Fitting an antibody to an archaeal glutaredoxin

The target is a glutaredoxin from Archaea, possibly one domain of the full protein: MTKKIKIYTLPWCPHCNSLKEYLKKNKHEFENINVEEDDEAAEDIIERTGQDGFPIIVIDDEVIIGFDANKIEELLNKDK

The starting binder is an antibody Fv, made of a VH and a VL chain: VH: EVQLQESGTELVKPGASVKISCKASGYTFTNVIYHWVKQRPEQGLEWIGYIDPEDGDTKYNEKFKVKATLTADQSSSTAYMQLNSLTSEDSAVYFCKRSRNPFSPGDYWGQGTTLTVSS VL: DIELTQSPSSLSASLGGKVTITCKASQDVSRFFGWYQHKPGKGPRLLIHYAKFLAPGIPSRFRGSGSGRDYSFSISNLEGGDIATYYCLQIYYPETFGGGTKLEIK

The two are predicted to dock like this:
Amino acid sequence: MTKKIKIYTLPWCPHCNSLKEYLKKNKHEFENINVEEDDEAAEDIIERTGQDGFPIIVIDDEVIIGFDANKIEELLNKDK
Amino acid sequence: EVQLQESGTELVKPGASVKISCKASGYTFTNVIYHWVKQRPEQGLEWIGYIDPEDGDTKYNEKFKVKATLTADQSSSTAYMQLNSLTSEDSAVYFCKRSRNPFSPGDYWGQGTTLTVSS
Amino acid sequence: DIELTQSPSSLSASLGGKVTITCKASQDVSRFFGWYQHKPGKGPRLLIHYAKFLAPGIPSRFRGSGSGRDYSFSISNLEGGDIATYYCLQIYYPETFGGGTKLEIK
Repeated sequence: MTKKIKIYTLPWCPHCNSLKEYLKKNKHEFENINVEEDDEAAEDIIERTGQDGFPIIVIDDEVIIGFDANKIEELLNKDK
Repeated sequence: EVQLQESGTELVKPGASVKISCKASGYTFTNVIYHWVKQRPEQGLEWIGYIDPEDGDTKYNEKFKVKATLTADQSSSTAYMQLNSLTSEDSAVYFCKRSRNPFSPGDYWGQGTTLTVSS
Repeated sequence: DIELTQSPSSLSASLGGKVTITCKASQDVSRFFGWYQHKPGKGPRLLIHYAKFLAPGIPSRFRGSGSGRDYSFSISNLEGGDIATYYCLQIYYPETFGGGTKLEIK
């Protein structure tokens, strides 16, 4: 029932920090992957998405490129 | 089709200001951010800064912080760059480009605006 | 600012040949690095992003590699349409470009 949220971020990216604050404020648990420190994770998500712009959000099997609060809530509520 | 259409050739006097436009079409204007790049034949390409049209957030290269002002108009789907106190050193081709996030390379560029500053 | 030293500044090659262009950054840019093709009168075209991945629609005869400070770009099986100036770019702010490489094909 609870969807898993994984985010791919850069520590110096303002939109990545805004995403983290948004998820914490709305009490969504998430795993943060720092793509500057984890080359394998960075390569995997860029190859999967064809994109190297961050943040990238994965909710179960669905991918959101960039911080889009409406899209995040849409996917979190998809099966309700 | 994604397009960025710039304002084209501009001829202006020293000391004046100019506002260069970058009109977006084929996608939602606020879904990307807009960067500006200066090109001179012997000096190559220089990044000026970006604007996020969603909230007006900007970042400037320190070299251009006083020279350039970036704005965006959601209603016309147009990004703008104003250059102040023009000198001959400002004569260049200026490109706009878009990127989906601040820290990704630009995937689409405008055709360039040639600015000539002469007395 | 991160300085990019691109080499060579110009080169000449034959149709069907291969060329290699290098770019060295003044500090580690963690593969947040790209390559552009630029032809006069047009906007630059993104070829390679994240040091090694092809942009959409770019053929596999274009290749990128590198990490840390040292990056390479190659074009195999050269075609007349490859006549252009090529630039490297790093995307930490302020973004910076290499000095460019003019490619001529004889």

The site takes in W12, P14 and H15 of the target, an acidic stretch that includes E36, D39, E43 and E47, and a loop running from G50 to P55. Residues are numbered sequentially along each chain, and binder residues carry a VH or VL label. All structures and binding effects here come from computation, not from experiment. Each design is compared with the baseline, the best design so far. The first baseline is the starting antibody, which has no reliable modelled position on the target.

What happens when VL R31Y and VL K52N are made together? The pair is predicted to weaken binding and is dropped. The mutations remove positive charges from CDR-L1 and CDR-L2, which may be costly against an acidic surface. Neither antibody docks convincingly, though, so contacts cannot explain the result or separate the two mutations.

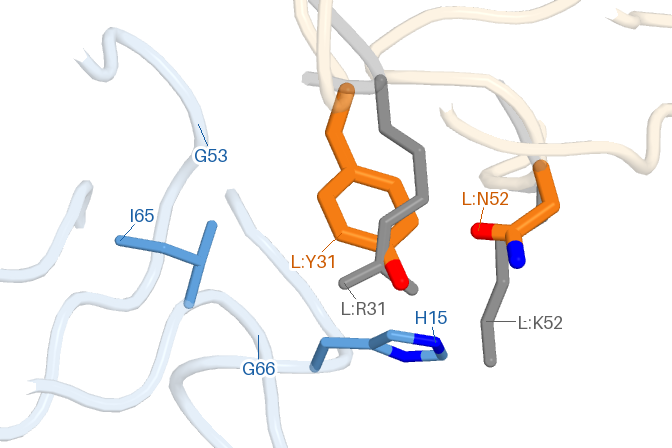
VL R31Y and VL K52N near target H15, G53, I65 and G66, with the old binder laid onto the new pose, old side chains in gray, new ones in orange and target residues in blue. These views use one predicted model apiece and draw its polar contacts as dashes; the discussion ignores those that don't recur across predictions.

How does VL Y92E, in CDR-L3, fare? This design is a poorer predicted binder, and the starting antibody remains the baseline. An aromatic ring gives way to a negative charge, but the docking is uncertain with either one, so there are no dependable contacts to compare.

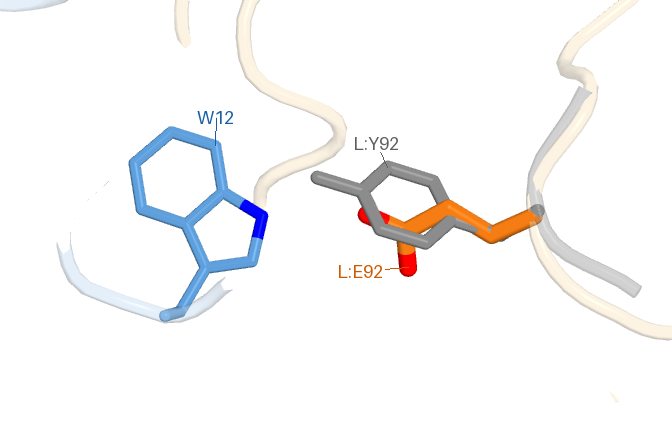
VL Y92E near target W12, with the old binder laid onto the new pose.

What about the opposite charge, VL Y92R? It is predicted to strengthen binding and becomes the baseline. The antibody now takes up a defined position, with VL R92 lying against target W12 and forming a salt bridge with target E36. Arginine can rest its long side chain on an aromatic ring while pairing with a carboxylate. That nearby carboxylate may also be why glutamate fared poorly.

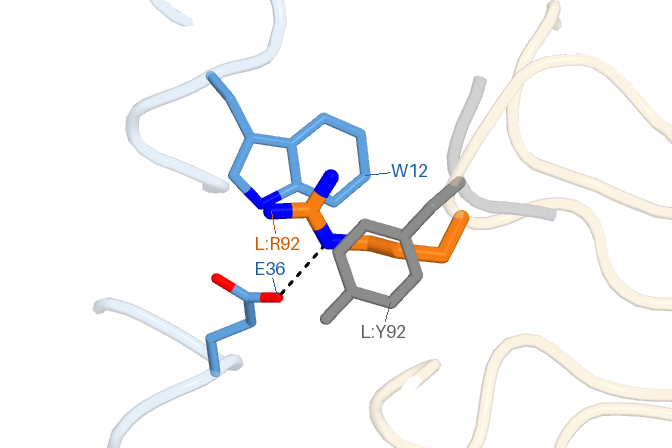
VL Y92R with target W12 and E36.

What does VL R31V do in CDR-L1? The modelled interaction gets much weaker, so the arginine stays. In the baseline, VL R31 rests against target D39 and forms salt bridges with D39 and E43. Valine is short and uncharged, and with it the antibody no longer docks reliably. These charge pairs probably help hold the whole interface in place.

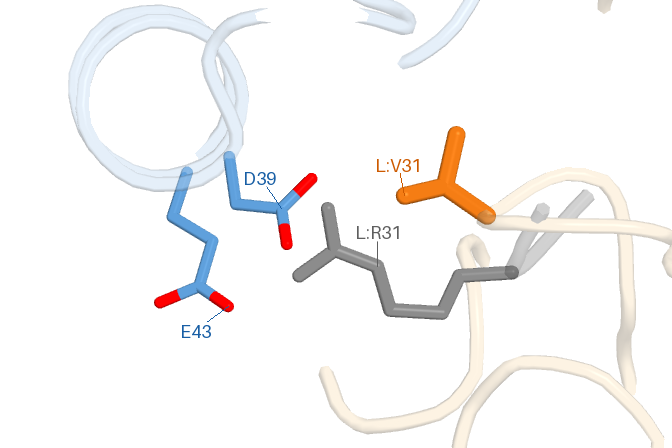
VL R31V with target D39 and E43, the variant laid onto the earlier design's pose.

Does VL Y93G make a difference? Predicted binding is essentially unchanged, and the baseline keeps its tyrosine. Although this CDR-L3 position is next to VL R92, neither tyrosine nor glycine makes lasting contact with the target, which probably explains why a whole ring can go with so little effect.

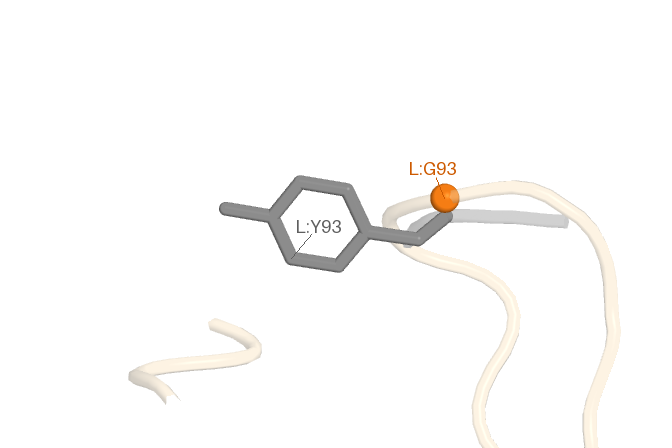
VL Y93G, with no target residue close enough to be drawn.

How does VH R100L, in CDR-H3, compare? The modelled interaction stays about the same, and the mutation is not adopted. VH R100 lies against target Q51 and hydrogen bonds to it, while leucine keeps only the packing. That hydrogen bond seems to add little, and with a neutral partner, this arginine's charge appears dispensable.

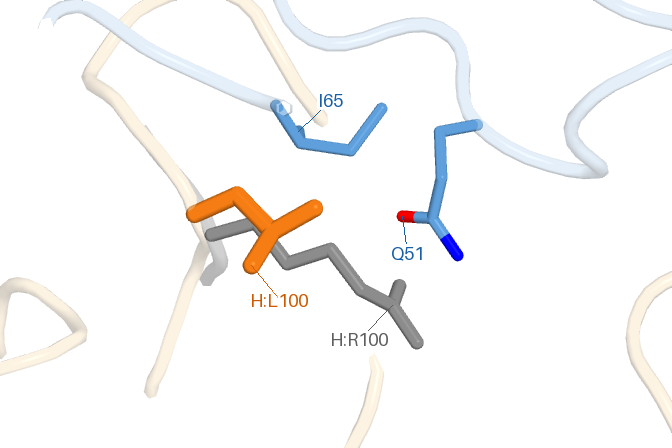
VH R100L with target Q51 and I65.

What comes of combining VL F32Y with VL R92P? Together they are predicted to diminish binding sharply, and neither is kept. In the baseline, VL F32 nestles against target L10, W12 and F54, while VL R92 engages W12 and E36. The variant has no dependable docking position. Tyrosine brings a hydroxyl to a hydrophobic patch, and proline removes a charge and constrains the backbone, so either or both could be responsible.

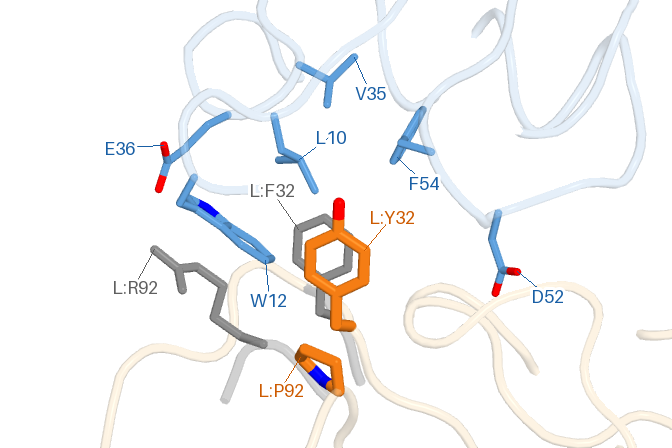
VL F32Y and VL R92P with target L10, W12, V35, E36, D52 and F54.

What is the effect of VH N101Q, in CDR-H3? It is predicted to boost binding and is carried forward. The asparagine touches only target G53. Glutamine keeps that contact, adds packing against target F54 and hydrogen bonds to the backbone of F54 and P55. Its extra methylene seems to bring the same amide group within reach of the target's main chain. Nearby, VH P105 comes to rest against target D52.

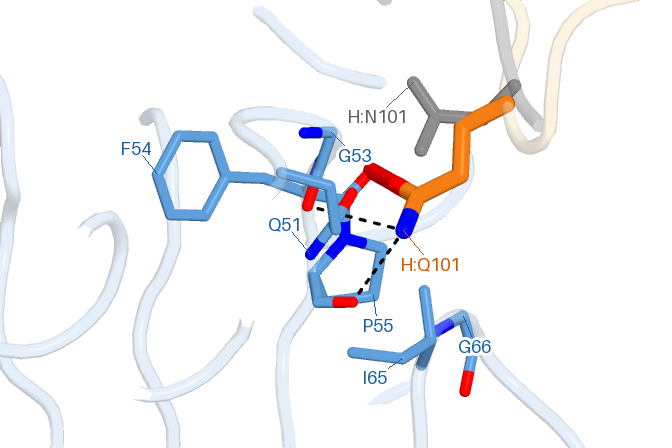
VH N101Q with target Q51, G53, F54, P55, I65 and G66.

And if VH F103Y is paired with VL S30T? The result is a better predicted binder, so both join the baseline. In CDR-H3, VH Y103 covers target W12, C13 and P14, as the phenylalanine did. In CDR-L1, VL T30 keeps the serine's hydrogen bond and packing with target E36. These unchanged contacts do not explain the gain, and neither mutation can be credited on its own.

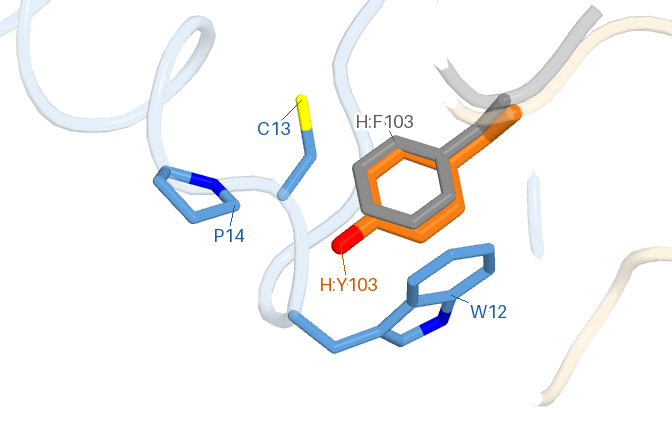
VH F103Y with target W12, C13 and P14.

How does VL F32L turn out? It is predicted to weaken binding, and phenylalanine stays. Leucine still touches target L10 and W12 but no longer reaches F54. A new hydrogen bond from VH S104 to target D52 evidently does not make up for that. The patch seems to need the breadth of a phenyl ring as well as its hydrophobicity.

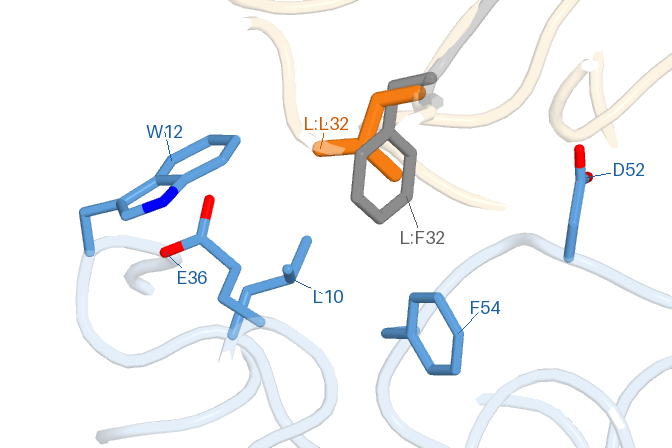
VL F32L with target L10, W12, E36, D52 and F54.

What do VL R31I and VL F32H do together? This design is a far poorer predicted binder and is set aside. It has no reliable docking position, whereas the baseline has VL R31 paired with target D39 and E43 and VL F32 on the hydrophobic patch. Isoleucine removes the charge, much as valine did, and histidine offers a smaller, more polar ring. How the loss divides between them is unknown.

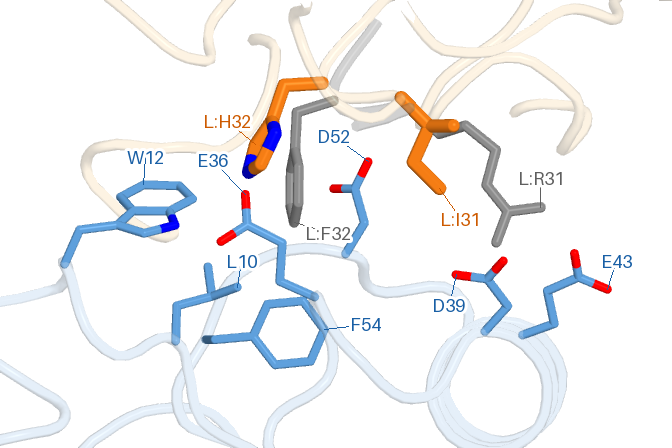
VL R31I and VL F32H with target L10, W12, E36, D39, E43, D52 and F54, the variant laid onto the earlier design's pose.

Where does VL R92M lead? Predicted binding weakens greatly, leaving the baseline as it is. Methionine is long and flexible enough that it might lie on target W12 as arginine does, but it cannot form the salt bridge with E36, and the antibody loses its defined position. Hydrophobic length alone appears insufficient here.

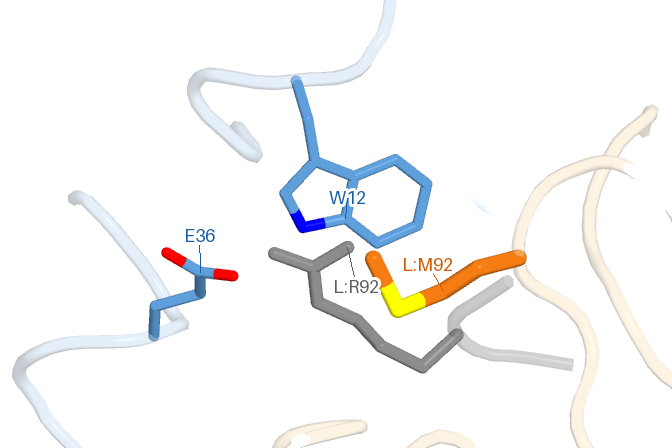
VL R92M with target W12 and E36.

What about VL T30N? The modelled interaction gets weaker, so threonine is retained. VL T30 hydrogen bonds to target E36 and sits snugly against it, while asparagine only grazes that residue. Serine and threonine both place a hydroxyl close to the backbone, which seems to suit this carboxylate better than a longer amide does.

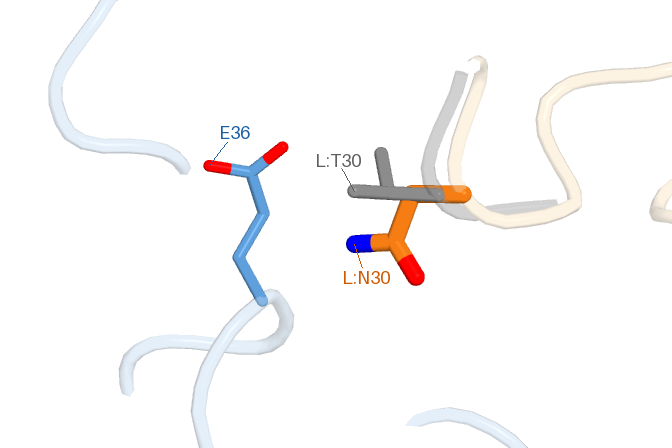
VL T30N with target E36.

How does lysine compare with arginine in VL R92K? It is predicted to diminish binding and is not kept. Lysine preserves both the packing on target W12 and the salt bridge with E36, so the contacts alone do not account for the loss. One possibility is that arginine's flat guanidinium group fits the ring and the carboxylate better. Lysine still costs less than methionine, consistent with the charge mattering.

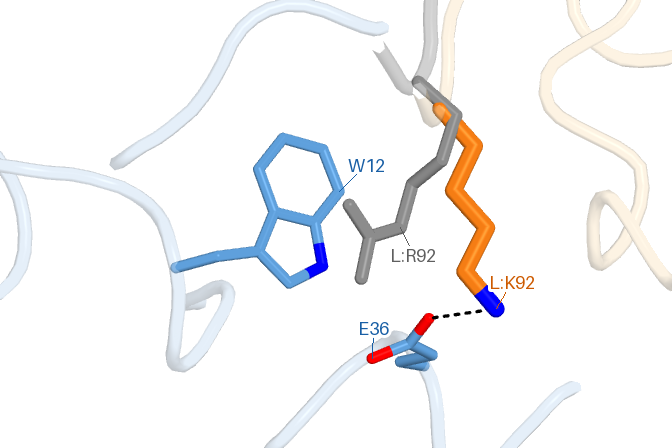
VL R92K with target W12 and E36.

What does VH P105N do in CDR-H3? It is predicted to strengthen binding greatly and becomes the baseline. Proline merely rests against target D52, whereas asparagine hydrogen bonds to it through both side chain and backbone. Proline has no backbone NH, so replacing it likely supplies a donor that this aspartate can use.

The surroundings shift too. VH S104 now packs against target D52, and VL R31 against E43. VH Q101 trades its hydrogen bonds with the backbone of target F54 and P55 for one with H15, and VL Y50 loses a backbone hydrogen bond to target D52.

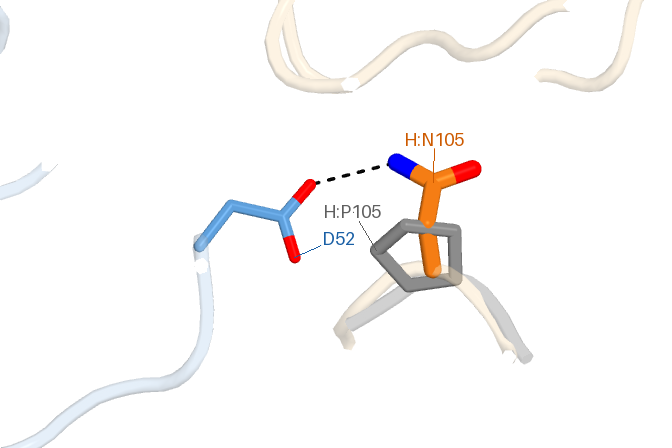
VH P105N with target D52.

How does VL F32L behave on this new baseline? Again it gives a poorer predicted binder and is dropped. Leucine keeps target L10 and W12 but misses F54. VL Y50 gains packing and a backbone hydrogen bond with target D52, while VH Q101 loses its bond to H15 and VL R92 its packing on E36. The missing F54 contact is common to both leucine designs, making it the likeliest cause.

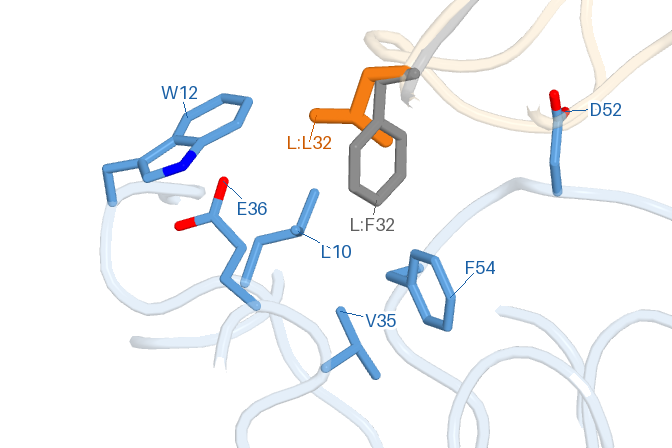
VL F32L with target L10, W12, V35, E36, D52 and F54.

The best design overall carries VH N101Q, F103Y and P105N with VL S30T and Y92R. It is a far better predicted binder than the starting antibody, and its interface is modelled with confidence: VH: EVQLQESGTELVKPGASVKISCKASGYTFTNVIYHWVKQRPEQGLEWIGYIDPEDGDTKYNEKFKVKATLTADQSSSTAYMQLNSLTSEDSAVYFCKRSRQPYSNGDYWGQGTTLTVSS VL: DIELTQSPSSLSASLGGKVTITCKASQDVTRFFGWYQHKPGKGPRLLIHYAKFLAPGIPSRFRGSGSGRDYSFSISNLEGGDIATYYCLQIRYPETFGGGTKLEIK

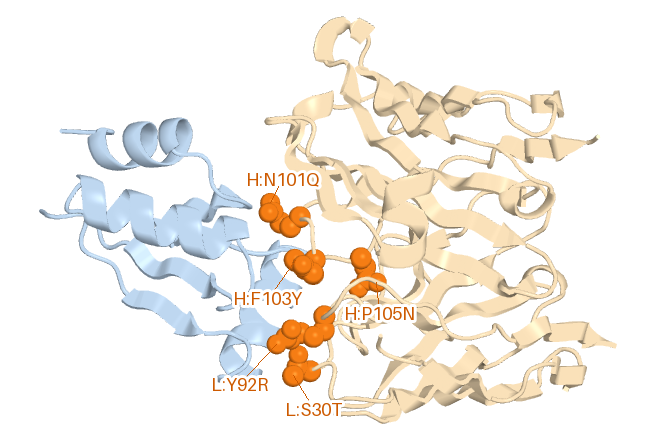
The whole final complex, with the target in pale blue, the binder in pale orange and side chains that differ from the start as orange spheres.

For this target, the predictions favor positive charge facing the acidic stretch: arginine at VL 31 for target D39 and E43, and arginine over lysine at VL 92 for E36 and W12. They also favor a small hydroxyl side chain at VL 30, beside target E36, and phenylalanine at VL 32 to span L10, W12 and F54. CDR-L2 adds a salt bridge from VL K52 to target E43 and aromatic packing from VL Y50 and F53 around I46, though none of these is tested alone.

In CDR-H3, the predictions favor hydrogen bonding groups, with glutamine at VH 101 reaching target H15 and asparagine at VH 105 engaging target D52. The aromatic ring at VH 103 rests on target W12. VH 100 and VL 93 tolerate the changes tried. The choices to avoid, going by the modelled results, are uncharged replacements at VL 31 or 92, an acid at VL 92, asparagine at VL 30, a smaller side chain at VL 32 and proline at VH 105.